# Nanobody replacements against an anti-sigma factor antagonist

The target is an anti-sigma factor antagonist from an Ignavibacteriales bacterium. The site spans its N-terminal segment, an adjoining strand and a nearby helix.

Target sequence: MHSDLLFDLEEFMTDVVDGIPTLTINIKYPSFKDINEFKNSLNNILCDYNKIIIDFSNCDFIDSVILGAVVIAHKQLQKQGGGILTITSPGKMRFLFGQTGIDRVIMNYDTKAEALESIRV

Starting nanobody: QVQLQESGGGLVQAGGSLRLSCAASGRTSNIIIFGWFRQAPGTEREFVAAIIVEDGSTYYADSVKGRFTISIDKAKNTVYLQMNSLKPEDTAVYYCAARTELPGGVYINYWGQGTQVTVSS

Here is the predicted structure of the unmutated complex.
């Protein structure tokens, strides 16, 4: 077993830093076949947290089913005073967020550091 | 939730030794793996060592094998990194990590805030 696989390289990876969880999507094209694992990972985070960063920076595209699940979860968290922040890479994913209007509902950042900084203010 | 607090960092001469500690608190019963990572300025965080809680199996980066030893005191929920024969290239911020397993095969990684180790020539 490669030692770096003990903490990394999962398709859905959750890391908590300073009490803020980040769910990293290590799938280039997450789709409806990934929805159950995505929801499971997200729901386990939501048991303990109402503010979550979802890092899509490794994604080139995302199925509308995944994006829909993100929007639904975000609105539910807002009722609790929280919400979802997102990270996207420049290019295709940033364009997708603009075209669908997701970036008008959910704050979107270039880096994890920027997303974390927005929470600390 | 799990909180991790590193301690034991400092300034040491090349050839010297330090022992790092990481105290885990919160829901520690779900921790399956402890690890140490390090990051020097201008570099990516790199794996140093890990220990599997269940069976005590240990793993090391090639750069530290034979010099560093990871160990655990399960009663105190504390993991240690004994660092011997230190070199200037070991200079970095050292981070403790804990990997937890939740029902349904969901994993969450927790990270400490880091402790500085500086090895002078």
């Amino acid at each position: 077993m490669h030692s770096d696989l003990l903490f990394d390289l999962e398709e859905f990876m959750t890391d908590v830093v300073d009490g803020i969880p980040t769910l990293t999507i290590n799938i280039k094209y997450p789709s409806f076949k990934d929805i159950n694992e995505f929801k499971n990972s997200l729901n386990n985070i939501l048991c303990d947290y109402n503010k979550i960063i979802i890092d899509f920076s490794n994604c080139d595209f995302i199925d509308s089913v995944i994006l829909g699940a993100v929007v639904i979860a975000h609105k539910q968290l807002q009722k609790q005073g929280g919400g979802i922040l997102t990270i996207t890479s420049p290019g295709k994913m940033r364009f997708l967020f603009g075209q669908t209007g997701i970036d008008r509902v959910i704050m979107n950042y270039d880096t994890k550091a920027e997303a974390l900084e927005s929470i600390r203010v | 939730q799990v909180q991790l607090q590193e301690s034991g960092g400092g300034l040491v001469q090349a050839g010297g030794s330090l022992r790092l500690s990481c105290a885990a608190s919160g829901r520690t019963s779900n921790i399956i793996i402890f690890g140490w990572f390090r990051q020097a300025p201008g570099t990516e965080r790199e794996f140093v060592a890990a220990i599997i809680v269940e069976d005590g199996s240990t793993y090391y980066a090639d750069s530290v094998k034979g010099r560093f030893t990871i160990s655990i005191d399960k009663a105190k929920n504390t993991v240690y990194l004994q660092m011997n024969s230190l070199k200037p290239e070991d200079t970095a911020v050292y981070y403790c990590a804990a990997r937890t397993e939740l029902p349904g095969g969901v994993y969450i990684n927790y990270w400490g805030q880091g402790t500085q180790v500086t090895v002078s020539s």

Every structure here is predicted, and every outcome comes from scoring a modelled interface rather than from measurement. Numbering is sequential along each chain and follows no antibody scheme. The starting nanobody serves as the first lead.

## Design 1: I to M at position 108

Binder I108, in CDR3, rests against target T14. Methionine brings a large predicted loss, and the complex cannot be modelled reliably. The compact, branched isoleucine may suit this spot beside the target strand better than a long, flexible chain.

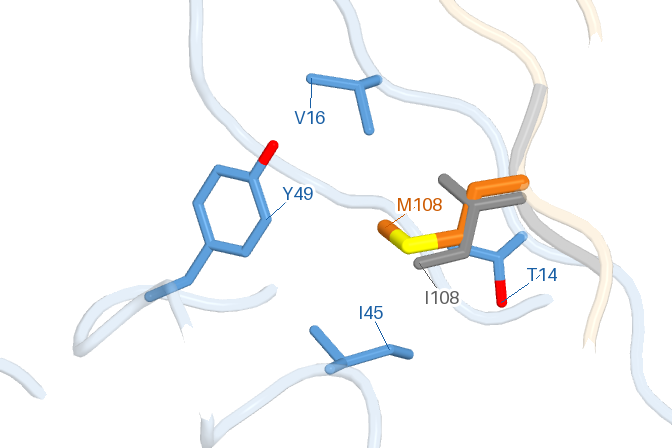
I to M at binder position 108, with the old side chain gray, the new one orange, and target T14, V16, I45 and Y49 blue. Dashes in these pictures mark polar contacts in a single prediction; the text goes by what most predictions agree on, which may be fewer bonds.

## Design 2: P to Y at position 103, N to Y at position 109

In CDR3, P103 has no stable target partner, while N109 hydrogen bonds to target D15 and the F7 backbone and pairs its own backbone with T14 and V16. The design is far inferior by the score. No dependable pose emerges. Tyrosine may crowd the closely surrounded position 109, but the replacements are not separated.

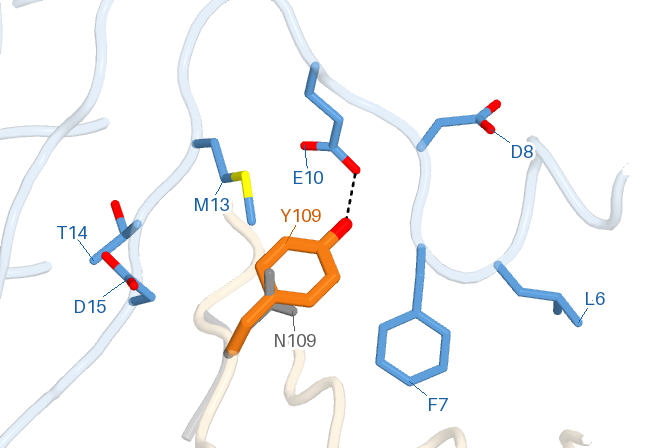
N to Y at binder position 109, among target residues including F7, T14 and D15.

## Design 3: P to L at position 103

Binder P103, which lacks a lasting target contact, now changes alone. Predicted affinity is essentially unchanged, and proline stays. Leucine only grazes target N44, probably burying too little surface to matter.

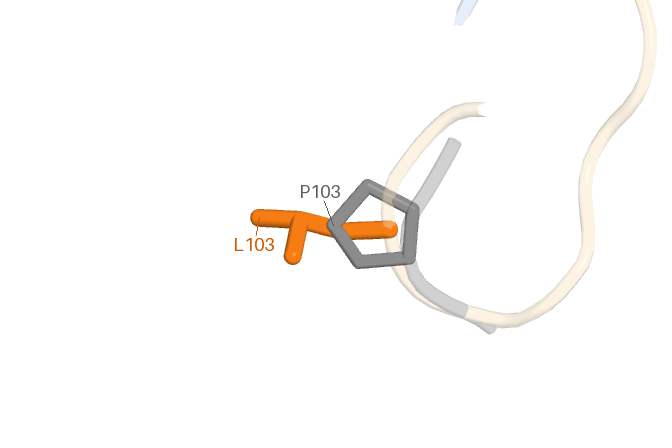
P to L at binder position 103, with no target residue near enough to draw.

## Design 4: Y to K at position 107

Binder Y107, in CDR3, lies against target E10. The calculation shows no real preference, so the current lead stands. Lysine could pair with the acidic E10, yet it merely brushes E10 and T14 without forming a salt bridge.

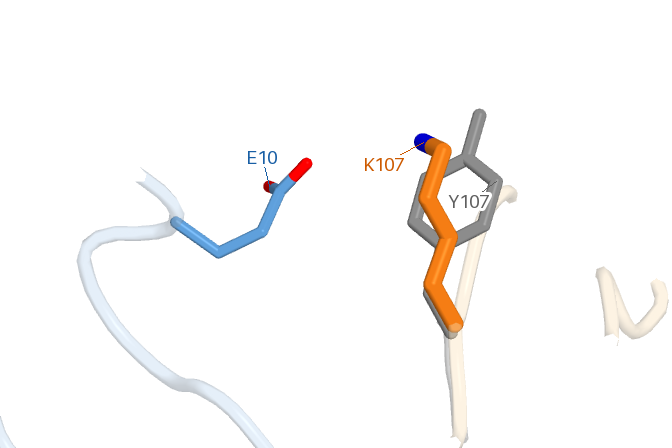
Y to K at binder position 107, beside target E10.

## Design 5: V to Y at position 106

Binder V106, in CDR3, contacts N44 on the target helix. Predicted affinity is higher with tyrosine, and this becomes the current lead. Y106 reaches target N40 as well as N44, and binder I52 picks up target L6. The larger ring likely helps by covering more of the helix.

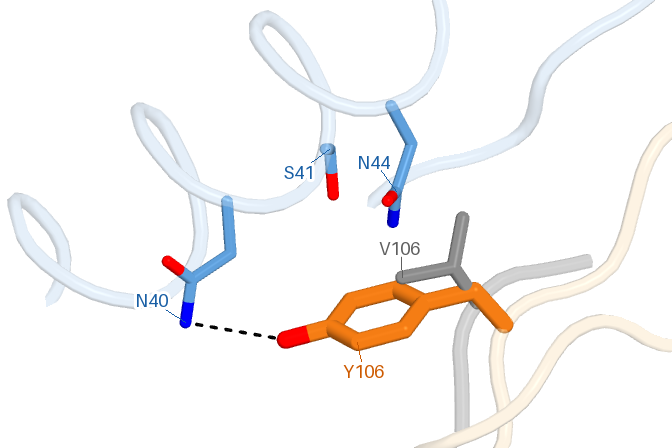
V to Y at binder position 106, with target N40, S41 and N44.

## Design 6: I to E at position 33, Y to V at position 106

Binder I33, in CDR1, touches target L6 and F7, while Y106 covers target N40 and N44. The pair is strongly disfavored by the calculation and is dropped. The nanobody shifts, with E33 contacting target L5 and L6, hydrogen bonding to the L6 backbone and leaving F7. V106 keeps only target N44. Undoing the previous gain probably costs something, and a charge amid hydrophobic residues may add to it.

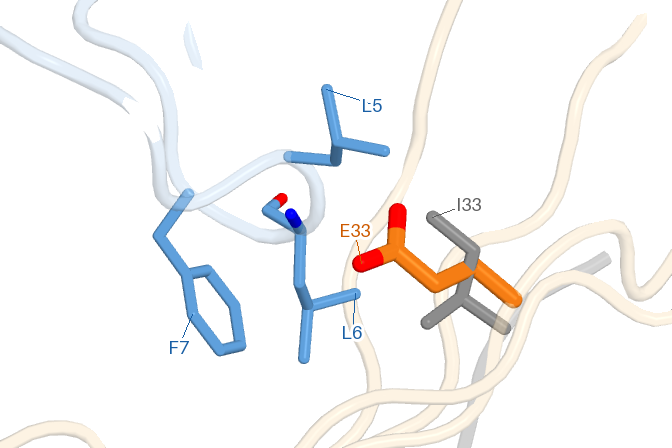
I to E at binder position 33, with target L5, L6 and F7.

## Design 7: Y to L at position 110

Binder Y110, in CDR3, sits against target V16. Predicted affinity is much lower with leucine. The V16 contact survives, but packing is lost between binder Q1 and target D48, and between binder I52 and target L6. The broad ring may seat the nanobody in a way that a smaller hydrophobe cannot.

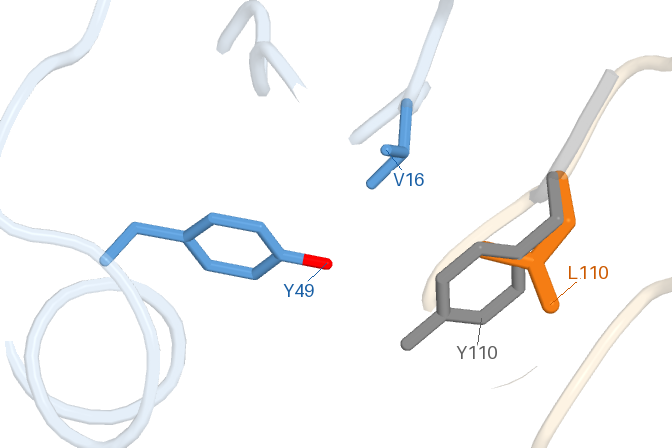
Y to L at binder position 110, with target V16 and Y49.

## Design 8: Y to I at position 107, Y to H at position 110

In the current lead, Y107 skims target E10 and T14, and Y110 contacts target V16. The result is a large predicted loss. I107 lightly touches T14, H110 still meets V16, and binder I52 loses target L6. Design 7 makes position 110 the likelier cause, though neither replacement is isolated.

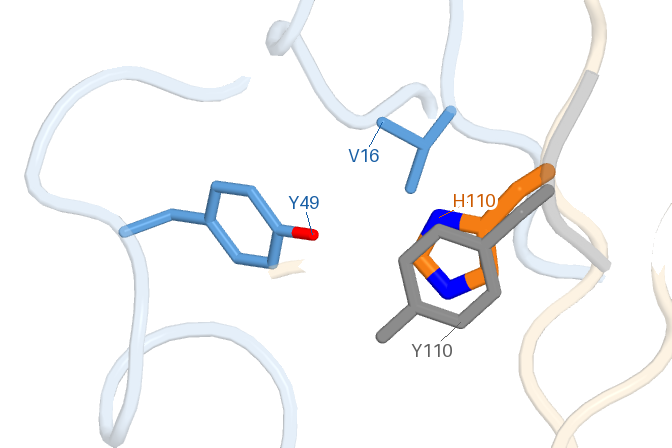
Y to H at binder position 110, with target V16 and Y49.

## Design 9: Y to H at position 59

Binder Y59, in CDR2, leans on target S3 and L6. The design is about level by the score and is not adopted. Histidine keeps L6 and gives up S3, suggesting that the S3 contact contributes little.

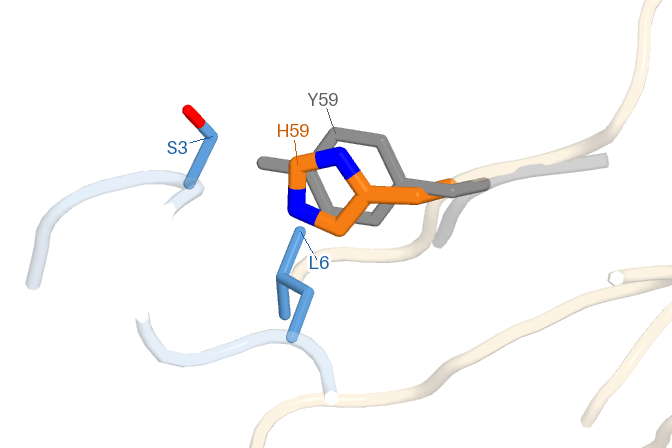
Y to H at binder position 59, with target S3 and L6.

## Design 10: I to M at position 108

This replacement returns with Y106 present, and binder I108 still adjoins target T14. Methionine is again expected to hurt greatly. There is no trustworthy pose to explain why, but the repeat suggests that side-chain shape matters here beyond hydrophobicity.

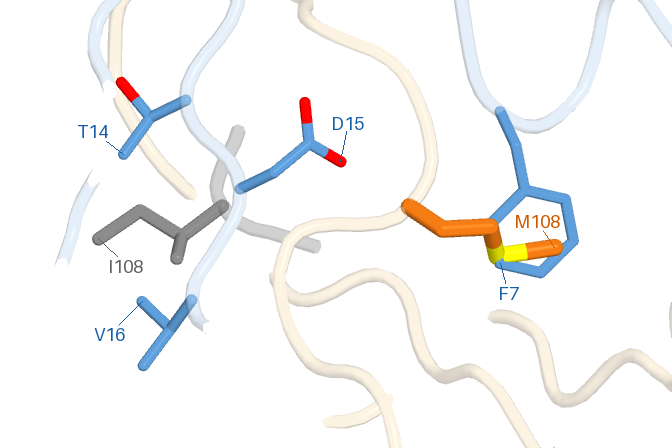
I to M at binder position 108, overlaid on the earlier design's pose, with target F7, T14, D15 and V16.

## Design 11: Y to H at positions 59 and 107

Binder Y59 contacts target S3 and L6, while Y107 just reaches target E10 and T14. The combination is favored by the calculation, and both histidines join Y106 in the current lead. H59 retains L6 and H107 hydrogen bonds to E10, although binder I52 loses L6. Since H59 alone is neutral, the gain plausibly comes from H107 offering the carboxylate a well-placed donor, perhaps with help from H59.

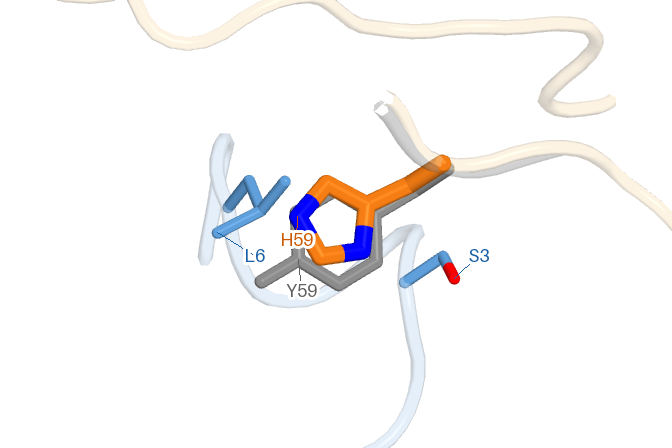
Y to H at binder position 59, beside target S3 and L6.

## Design 12: N to R at position 109

Binder N109 pairs with the backbone of target T14 and V16 and hydrogen bonds to D15. Arginine is far inferior by the score. It preserves the backbone pairing, forms a salt bridge with D15 and reaches target F7 and M13, while binder H107 loses its bond to E10. These contacts do not readily explain the loss, though the extra bulk may strain the fit.

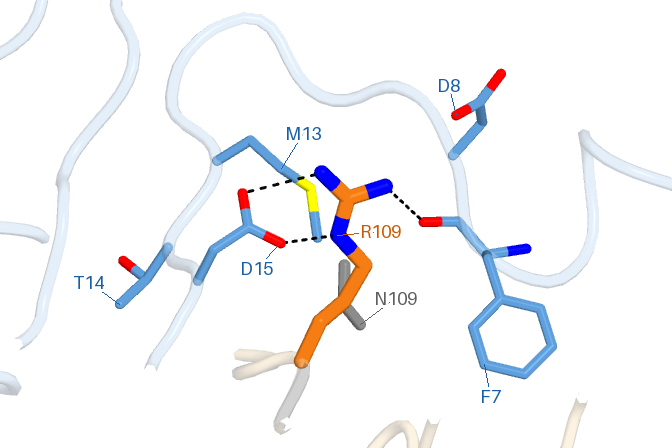
N to R at binder position 109, with target F7, D8, M13, T14 and D15.

## Design 13: F to M at position 34

Binder F34, in CDR1, makes only glancing contact with target F7. Predicted affinity holds about steady, and phenylalanine remains. Methionine has no persistent target contact, consistent with a position that adds little directly.

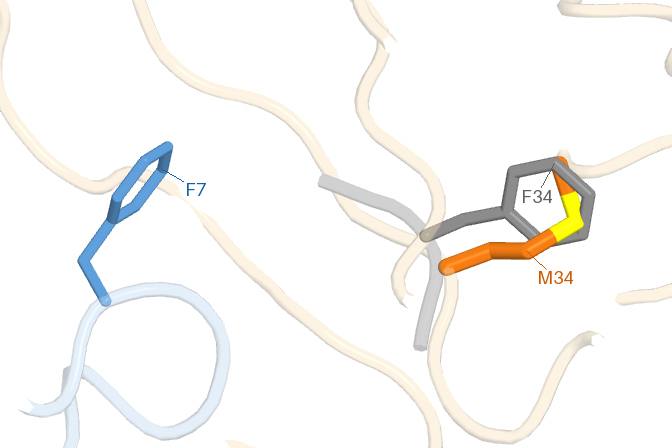
F to M at binder position 34, near target F7.

## Design 14: I to T at position 33

Binder I33 nestles against target L6 and F7. Threonine gives a predicted gain and enters the current lead. It keeps F7 and hydrogen bonds to the target L5 backbone. Binder I32, R99 and N109 gain contacts with target L5, the D4 backbone and F7, respectively. Losses include the hydrogen bonds from H107 to target E10 and from N109 to target D15. Small, branched and uncharged, threonine may satisfy the backbone while preserving the F7 packing that glutamate gives up.

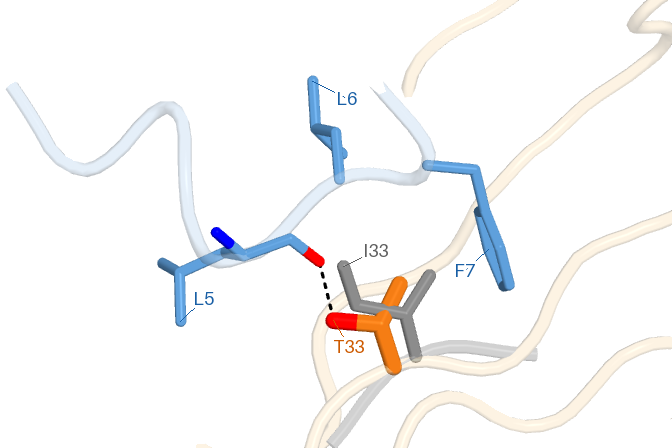
I to T at binder position 33, with target L5, L6 and F7.

## Design 15: A to N at position 98, Y to D at position 110

In CDR3, A98 scarcely reaches target F7, and Y110 rests on target V16. Predicted affinity is much lower, so neither replacement is kept. N98 remains marginal at F7, and D110 only grazes target V16 and Y49, although binder Y106 and N109 gain contacts with target E37 and D15. Putting a charge in place of the ring beside V16 is the likelier problem, but N98 may contribute.

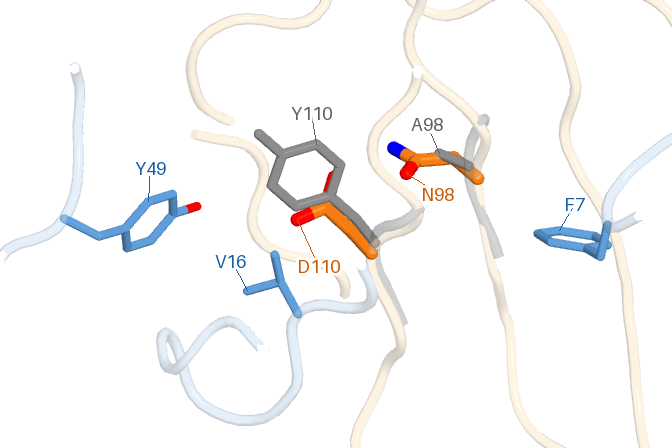
Y to D at binder position 110 and A to N at position 98, with target F7, V16 and Y49.

## What the target wants from a binder

Design 14 is the best overall, far superior to the start by the score, with a confidently predicted interface. It carries T33, H59, Y106 and H107.

Final sequence: QVQLQESGGGLVQAGGSLRLSCAASGRTSNIITFGWFRQAPGTEREFVAAIIVEDGSTHYADSVKGRFTISIDKAKNTVYLQMNSLKPEDTAVYYCAARTELPGGYHINYWGQGTQVTVSS

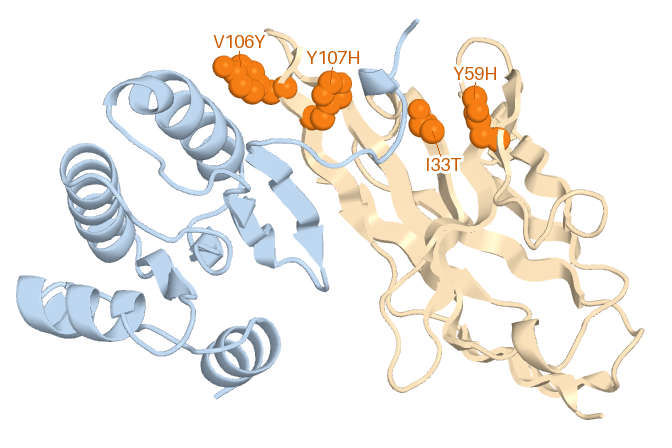
The final complex, with the target pale blue, the binder pale orange and side chains that differ from the start as orange spheres.

The predictions favor a binder whose N109 and W111 pair backbone to backbone with the target strand at T14 and V16. Along this stretch they prefer branched I108, compact N109 and aromatic Y110. Target F7 is surrounded by binder T33, F37, A97, R99 and N109. Binder R99 and R27 form salt bridges with target E10 and D48, though neither arginine is varied.

The predicted gains lie around that core: a small hydrogen-bonding side chain at position 33, tyrosine at 106 against the helix, and histidines together at 59 and 107. Positions 34 and 103 tolerate the single replacements tried.

The calculations disfavor methionine at 108, and every design with a bulkier residue at 109 or a smaller one at 110. A negative charge at 33 is also suspect. An added salt bridge, as with R109, does not by itself ensure higher predicted affinity.